Mutating a minibinder against a bacterial carrier domain

The target is a carrier domain-containing protein from a Magnetococcales bacterium, possibly just one domain of it: MGSQILNILVHEIHTIIGKGTVDIVPESVLMDIPNWDSITHMQVITRTEEVFNIRFSIEELMAIATVDALVKAIKSKTSSSASDR

The starting binder has 84 residues: MSFVERTVREVRKMKKKIQELRKEIRELEERGEEVDEELVEELEDARREEMRYVWKKMFRLKRSGDEEGLEEFVEALREIAREQ

Modelled complex:
Amino acid sequence: MGSQILNILVHEIHTIIGKGTVDIVPESVLMDIPNWDSITHMQVITRTEEVFNIRFSIEELMAIATVDALVKAIKSKTSSSASDR
Amino acid sequence: MSFVERTVREVRKMKKKIQELRKEIRELEERGEEVDEELVEELEDARREEMRYVWKKMFRLKRSGDEEGLEEFVEALREIAREQ
């Protein structure tokens, strides 16, 4: 389910931004997360690509503004890749 | 130089300011001192300004149809991220 993807993402984000974190929920706006900047954004994107074995297009990167958007993008990419046709 | 090169230079300057503010806060915390609310606000403002600047420039490149420039800019951001 999507909750497994969410749990993995929350762990990866906390690893990147460090301790003393705010609760991260699907509604969370990425740029509102403490210590977030464009470099953190790219670190999270790159780590996500690695963990889920996917690659976001630039269009997708520019559309990912919330945790939920990132989850949906992951689901879309893993569904296509997992078909392995 | 090129638009992308100038933009990347500006992003690096903004990142340096953010890093300096984070370092100042970290040093206060390590000494057990209170972190001034004004300093926290300064960091937050710098961080949001950097994000807004980056999105504005990416959007400008996308609207102009400069796919090569957009790819160059995104790759530069990835490169800066690796320097952490």
């Amino acid at each position: 389910m999507g909750s497994q993807i969410l749990n993995i993402l929350v762990h990866e984000i906390h690893t990147i931004i460090g301790k003393g974190t705010v609760d991260i929920v699907p509604e969370s706006v990425l740029m509102d997360i403490p210590n977030w900047d464009s470099i953190t954004h790219m670190q999270v994107i790159t780590r996500t690509e690695e963990v889920f074995n996917i690659r976001f297009s630039i269009e997708e990167l520019m559309a990912i503004a919330t945790v939920d958007a990132l989850v949906k993008a992951i689901k879309s990419k893993t569904s296509s890749s997992a078909s392995d046709r | 130089m090129s638009f992308v090169e100038r933009t990347v230079r500006e992003v690096r300057k903004m990142k340096k300011k953010i890093q300096e503010l984070r370092k100042e806060i970290r040093e206060l915390e390590e000494r057990g001192e209170e972190v001034d609310e004004e300093l926290v606000e300064e960091l937050e403002d710098a961080r949001r300004e950097e994000m807004r600047y980056v999105w504005k420039k990416m959007f400008r490149l996308k609207r102009s149809g400069d796919e090569e420039g957009l790819e160059e800019f995104v790759e530069a951001l990835r490169e800066i991220a690796r320097e952490q």

The site combines a polar stretch of the target, Asn35, Asp37 and Ser38, with hydrophobic side chains including Met31, Ile39, Met42, Ile58 and Met62. The acidic Glu49 and Glu59 lie nearby. The binder meets this surface with three helices. All structures here are computed, and every outcome is derived from those models rather than measured. Each trial mutates the incumbent, the best binder so far, and is compared with it.

Trial 1 puts serine in place of Met51, which sits in the binder's second helix against target residues Met31, Trp36, Asp37 and Ser38. Predicted affinity is essentially unchanged, and the incumbent stays. Serine only grazes that patch, while binder Glu75 gains a salt bridge to target Arg55. Either the methionine contributes little, or gains elsewhere offset its loss.

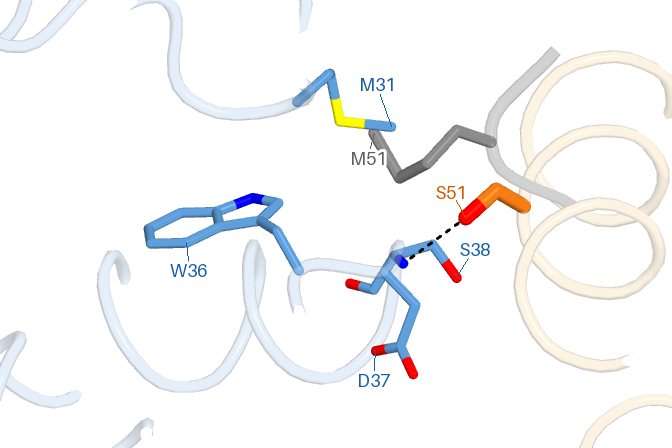
Serine in place of Met51 near target Met31, Trp36, Asp37 and Ser38, with the old side chain gray, the new one orange and target residues blue. Only one of the repeated predictions is pictured each time, with dashes for its possible hydrogen bonds; the discussion ignores those that don't recur across predictions.

Trial 2 tries tyrosine in place of Leu77, a third-helix residue that brushes the target's Ser38, Ile39 and Met42. The mutation is predicted to impair binding and is dropped. The tyrosine hydrogen-bonds to Ser38 and leans on Met42, so the contacts do not explain the loss.

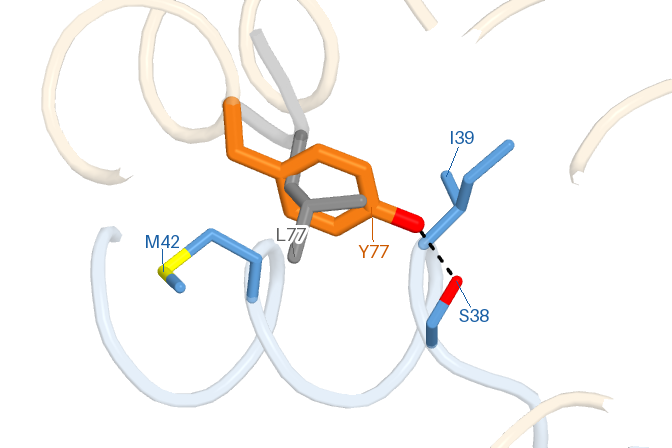
Tyrosine in place of Leu77, with target Ser38, Ile39 and Met42.

In trial 3, tyrosine goes in place of Val74, which touches target Ile58 from the third helix. Predicted affinity falls. The ring reaches target Met42 and Leu61 as well, but binder Arg78 loses its hold on Met42 and Thr46, and binder Met58 leaves target Met62. The larger side chain probably crowds its neighbors.

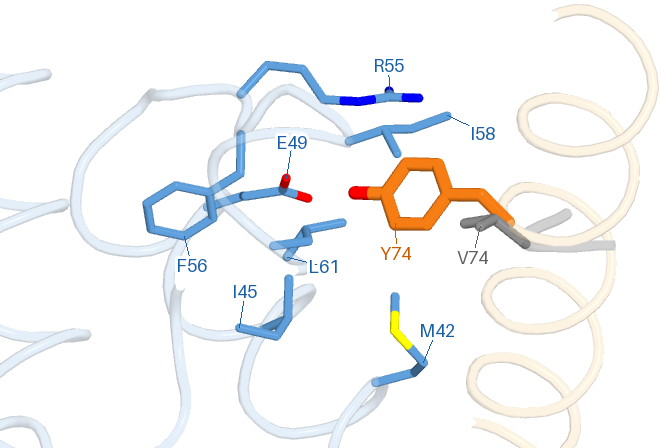
Tyrosine in place of Val74, with target Met42, Ile58 and Leu61 among the residues drawn.

Trial 4 puts lysine in place of Arg47. From the second helix, this arginine hydrogen-bonds to the target backbone at Met31 and Trp36 and lies along Asn35, Trp36 and Asp37. Predicted affinity is lower with lysine. It still touches Asn35 and Asp37, but the backbone bonds disappear. Charge alone seems insufficient where arginine's broad guanidinium group can donate hydrogen bonds in several directions.

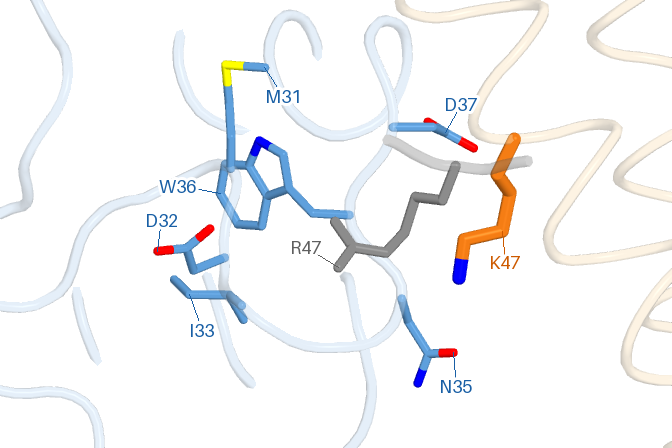
Lysine in place of Arg47, beside target Met31, Asn35, Trp36 and Asp37.

Trial 5 tests phenylalanine in place of Glu50, a second-helix residue hydrogen-bonded to both the backbone and the side chain of target Ser38. This is predicted to impair binding. The ring rests against target Asp37 and Ile39, but it cannot accept those hydrogen bonds, which is the likely cost.

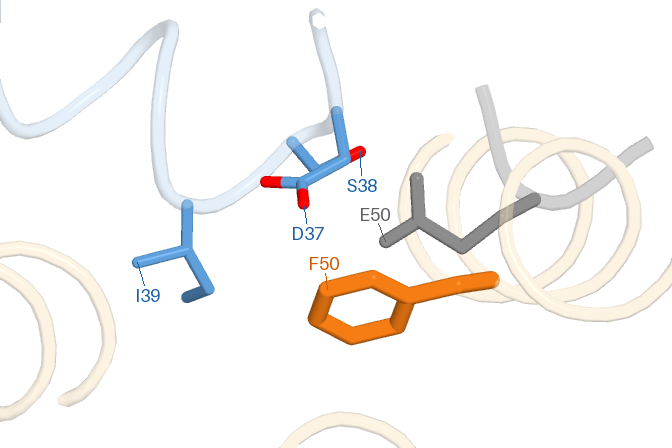
Phenylalanine in place of Glu50, with target Asp37, Ser38 and Ile39.

Trial 6 places asparagine at the position of Arg78, which extends from the third helix to touch target Met42, hydrogen-bond to Thr46 and form a salt bridge with Glu49. Predicted affinity falls sharply. The model no longer settles on a reliable placement for the binder. Asparagine is plausibly too short to span this part of the target.

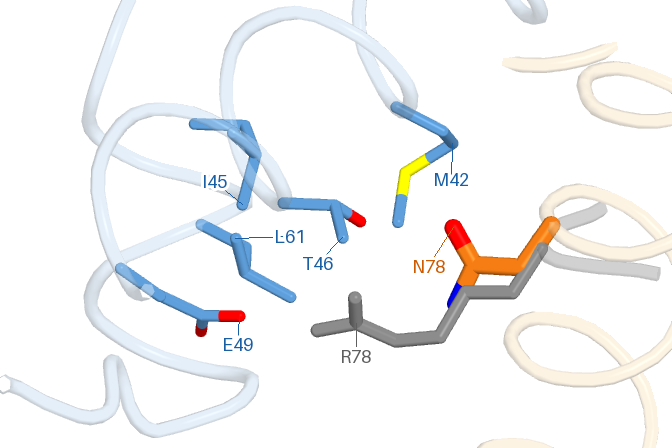
Asparagine in place of Arg78, overlaid on the incumbent's pose near target Met42, Thr46 and Glu49.

Trial 7 combines alanine in place of Arg22 with glutamate in place of Leu77. The first-helix arginine bonds to the backbone of target Asn35 and pairs with Asp37, while the leucine sits lightly by Ser38, Ile39 and Met42. Predicted affinity is far lower. The binder docks differently, with Ala22 off the target and Glu77 against Ile39. A charge beside hydrophobic residues may be unfavorable, but this trial cannot separate the mutations.

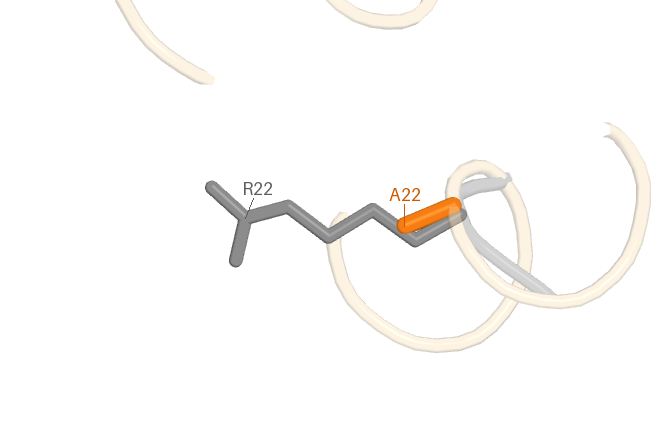
Alanine in place of Arg22, with the incumbent overlaid on the variant's pose and no target residue near enough to draw.

Trial 8 introduces tyrosine in place of both Lys62 and Ala81. The lysine, in the second helix, pairs with target Glu59 and touches Met62; the alanine, in the third, touches target Met42. Together they are predicted to impair binding severely. The binder shifts to another arrangement, where Tyr62 meets target Met42 and Thr46 and Tyr81 skims Ser38. The added bulk at either position may not fit the original one.

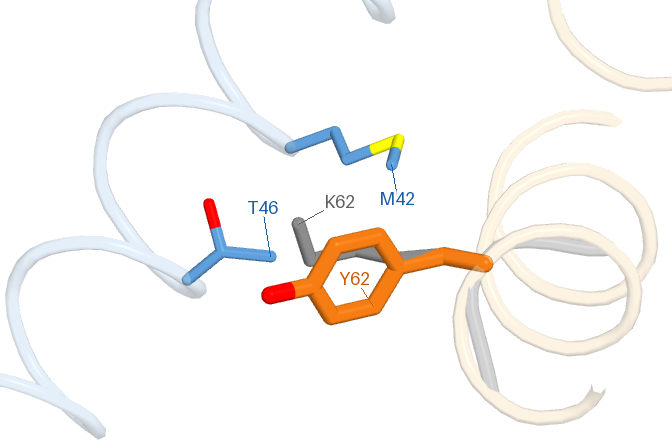
Tyrosine in place of Lys62 near target Met42 and Thr46, with the incumbent overlaid on the variant's pose.

Trial 9 has glutamine in place of Arg22, the partner of target Asn35 and Asp37, and proline in place of Glu50, the partner of Ser38. Predicted affinity falls steeply, and no dependable complex emerges. Proline cannot reproduce glutamate's hydrogen bonds and tends to disrupt helices, making it a suspect, though its effect is not isolated.

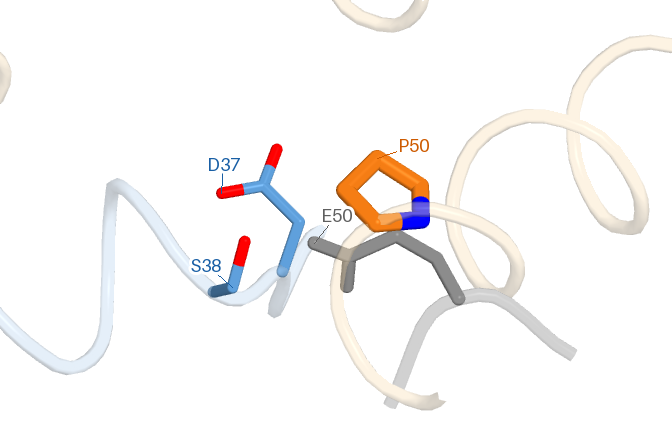
Proline in place of Glu50, with target Asp37 and Ser38.

Trial 10 uses arginine in place of Glu50 and asparagine in place of Lys62, altering the residues that engage target Ser38 on one side and Glu59 and Met62 on the other. The pair is predicted to impair binding greatly. The binder's position becomes uncertain, so there are no new contacts to interpret.

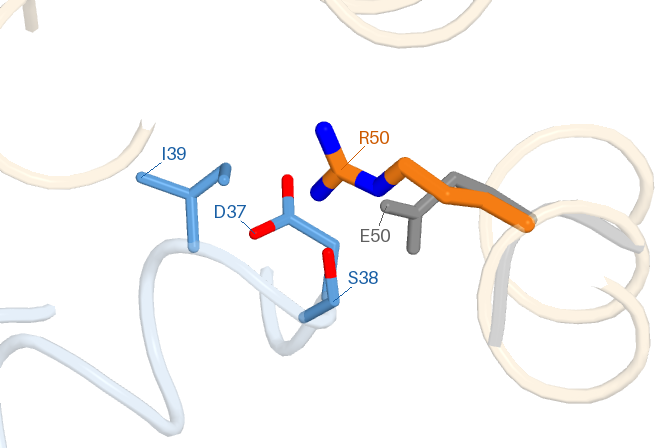
Arginine in place of Glu50, overlaid on the incumbent's pose by target Asp37, Ser38 and Ile39.

Trial 11 puts threonine in place of Leu77 and valine in place of Ala81, both near target Met42, which the leucine brushes and the alanine touches. Predicted affinity is much lower, with no trustworthy docking. Both replacements branch close to the backbone and suit helices less well, so the third helix may suffer.

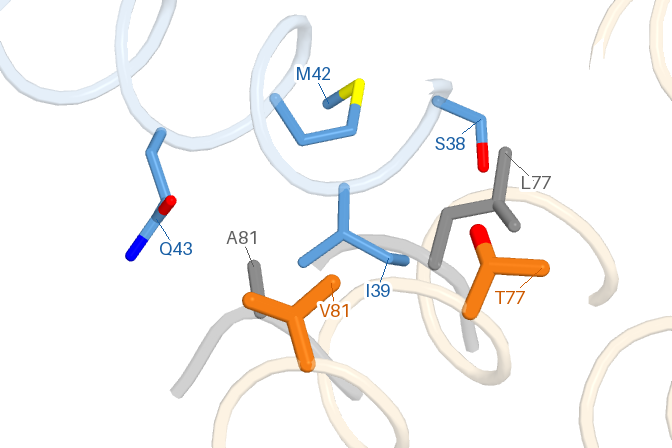
Threonine in place of Leu77 and valine in place of Ala81, overlaid on the incumbent's pose near target Ile39, Met42 and Gln43.

Trial 12 takes arginine in place of Glu50 alone, at the position hydrogen-bonded to target Ser38. Predicted affinity falls a long way. The arginine forms a salt bridge with target Asp37 and touches Ile39, but the Ser38 bonds vanish and binder Arg22 loses its own bridge to Asp37. An attractive charge pair apparently cannot replace the bonding to Ser38. This mutation could by itself account for the result of trial 10.

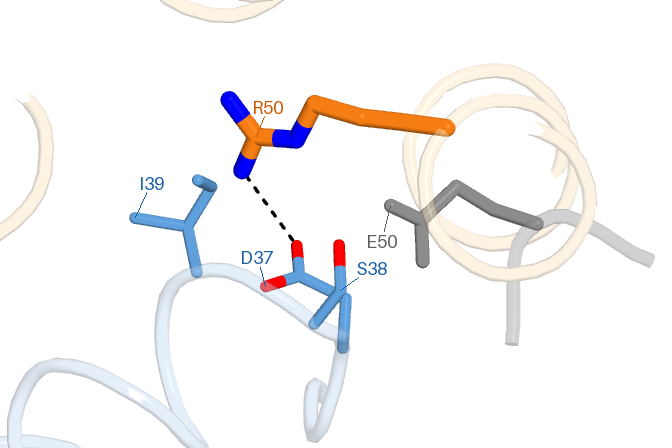
Arginine in place of Glu50, with target Asp37, Ser38 and Ile39.

Trial 13 puts arginine in place of Glu67, a third-helix residue with no consistent contact to the target. Predicted affinity rises, and the variant becomes the incumbent. Arg67 forms a salt bridge with target Glu59, and binder Trp55 shifts from target Met62 to His41. The benefit may come from exchanging negative charge for positive near an acidic residue, rather than from the bridge specifically.

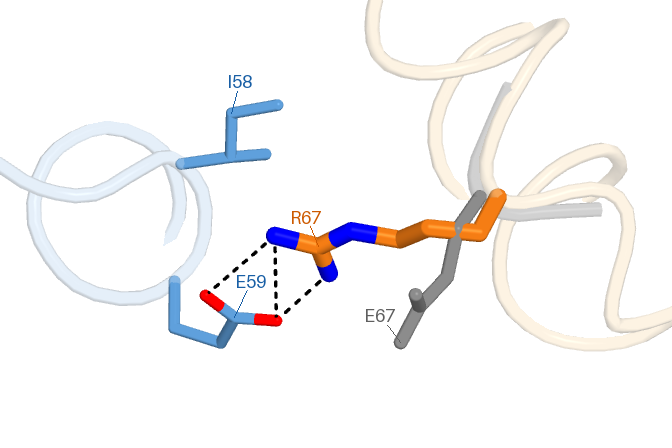
Arginine in place of Glu67, with target Ile58 and Glu59.

Trial 14, now with Arg67 present, pairs tyrosine in place of Glu50 with threonine in place of Ile80. The glutamate bonds to target Ser38 while sitting close to the similarly charged Asp37; the third-helix isoleucine touches target Ile39. Predicted affinity is far lower. Tyr50 lies against Ser38 and Ile39 without hydrogen bonding, Thr80 loses contact, and binder Arg22 and Arg47 give up backbone bonds to target Asn35 and Trp36. Either mutation could contribute.

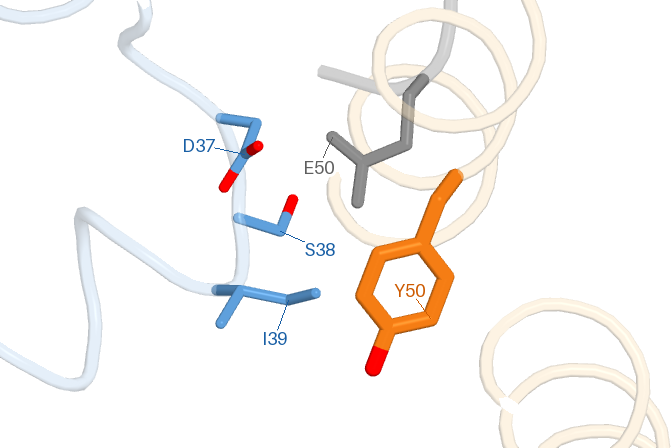
Tyrosine in place of Glu50, with target Asp37, Ser38 and Ile39.

Trial 15 tries glutamine in place of Glu50, a neutral counterpart to the acid that bonds to target Ser38 beside Asp37. Predicted affinity holds about level, so the incumbent remains. Glutamine keeps the bond to the Ser38 backbone, though not the one to its side chain. Since phenylalanine and arginine lose both, the backbone bond appears to matter more than negative charge.

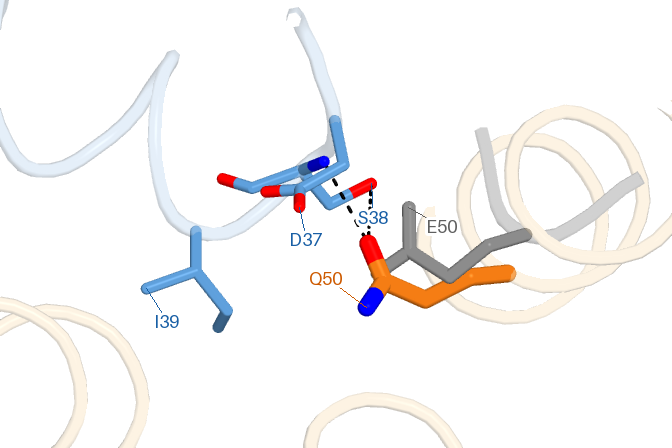
Glutamine in place of Glu50, with target Asp37, Ser38 and Ile39.

Trial 16 makes a single mutation, alanine in place of Arg22, the residue engaging target Asn35 and Asp37. There is little change in predicted affinity, and the mutation is not kept. Alanine loses touch with the target, but binder Arg47 takes up a hydrogen bond to Asn35 and a salt bridge to Asp37, probably compensating. This casts suspicion on Glu77 in trial 7, although that trial lacked Arg67.

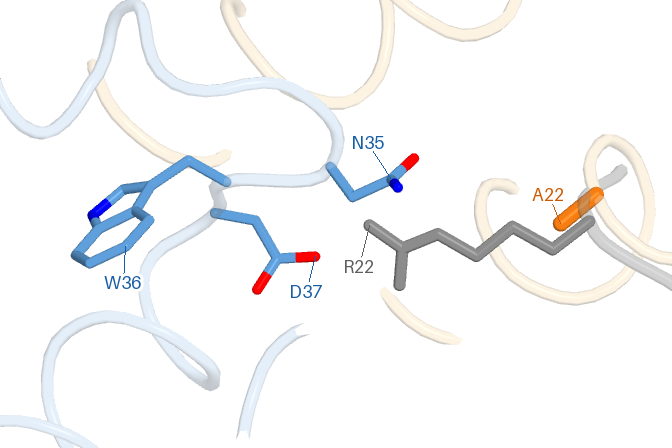
Alanine in place of Arg22, with target Asn35, Trp36 and Asp37.

Trial 17 combines histidine in place of Leu43 with tyrosine in place of Arg78. The second-helix leucine makes no lasting target contact. The arginine engages target Met42, Thr46 and Glu49, but also lies near the positively charged target Arg55. The pair is predicted to improve binding, and both mutations pass into the new incumbent. Tyr78 nestles against target Met42, Ile45, Glu49 and Leu61 and hydrogen-bonds to Glu49, while His43 just grazes target Asn35. A ring with a polar tip plausibly suits this mixed surface and avoids repulsion from Arg55, but neither mutation is tested alone.

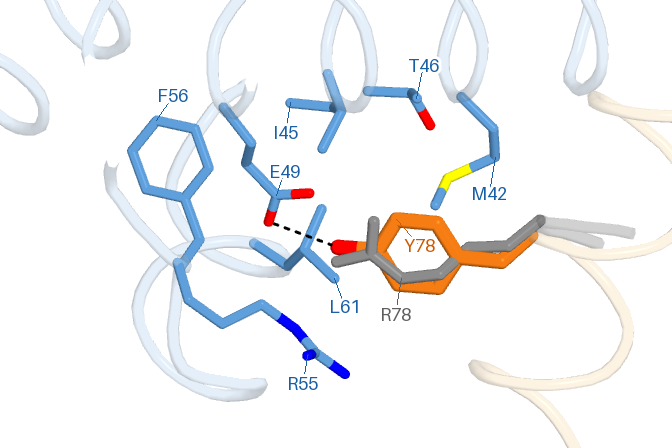
Tyrosine in place of Arg78, with target Met42, Ile45, Glu49, Arg55 and Leu61 among the residues drawn.

Trial 18 puts isoleucine in place of Met51 and alanine in place of Lys62. The methionine covers target Met31, Trp36, Asp37 and Ser38, and the lysine now touches only target Met62. Predicted affinity falls, and the incumbent stands. Ile51 retains just Met31 and Asp37, and Ala62 scarcely reaches Met62. Because serine is tolerated at position 51, lost contact there is an incomplete explanation; isoleucine's branched shape or the shortened residue 62 may matter.

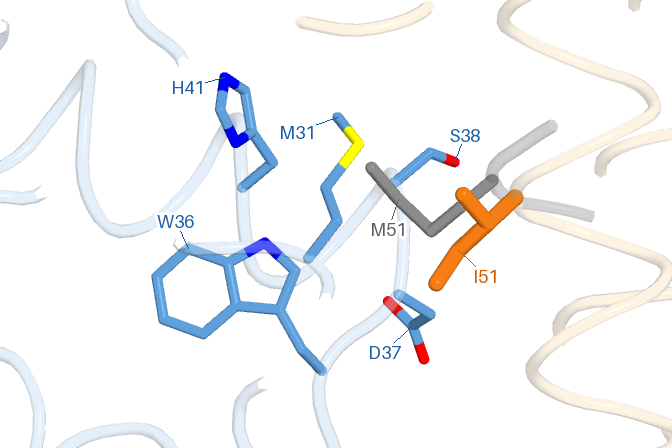
Isoleucine in place of Met51, with target Met31, Trp36, Asp37, Ser38 and His41.

Trial 19 tests lysine in place of Arg67, the salt-bridge partner of target Glu59. Predicted affinity is about the same, and arginine is retained. Lysine makes no persistent target contact, which suggests that positive charge, or simply the absence of the original glutamate, matters more than the bridge.

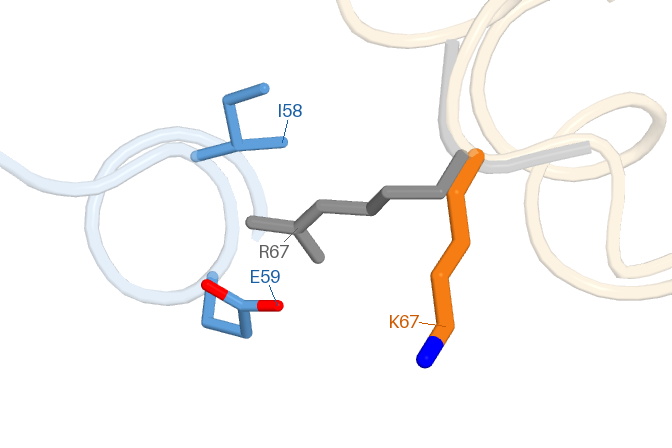
Lysine in place of Arg67, with target Ile58 and Glu59.

The best design overall comes from trial 17 and carries His43, Arg67 and Tyr78. Its interface is modelled with confidence, and its predicted affinity is far higher than that of the starting binder. Its sequence is: MSFVERTVREVRKMKKKIQELRKEIRELEERGEEVDEELVEEHEDARREEMRYVWKKMFRLKRSGDREGLEEFVEALYEIAREQ

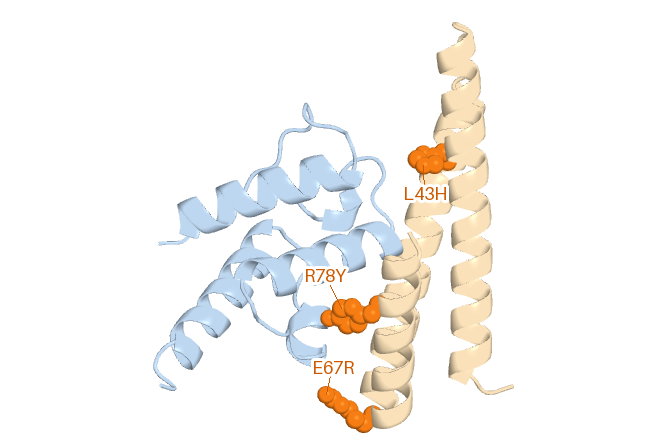
The final complex, with the target pale blue, the binder pale orange and the side chains that differ from the start as orange spheres.

Against this target, the predictions favor precise polar contacts to the backbone: arginine at binder position 47 for target Met31 and Trp36, and glutamate or glutamine at 50 for target Ser38. Binder position 78 appears to need a large side chain with a polar tip, with tyrosine, introduced alongside His43, covering target Met42, Ile45 and Leu61 while bonding to Glu49. At binder position 67, near target Glu59, arginine or lysine is preferred to glutamate. Binder Arg22 and Met51 can each be shortened with little predicted effect.

The models also favor retaining the nonpolar contacts of the binder's third helix: Val74 against target Ile58, Leu77 and Ala81 against Met42, and Ile80 against Ile39, although the evidence for positions 80 and 81 comes only from paired mutations. They disfavor tyrosine at 74 or 77, lysine at 47, a short residue such as asparagine at 78, and any replacement at 50 that gives up the hydrogen bond to the target's Ser38 backbone.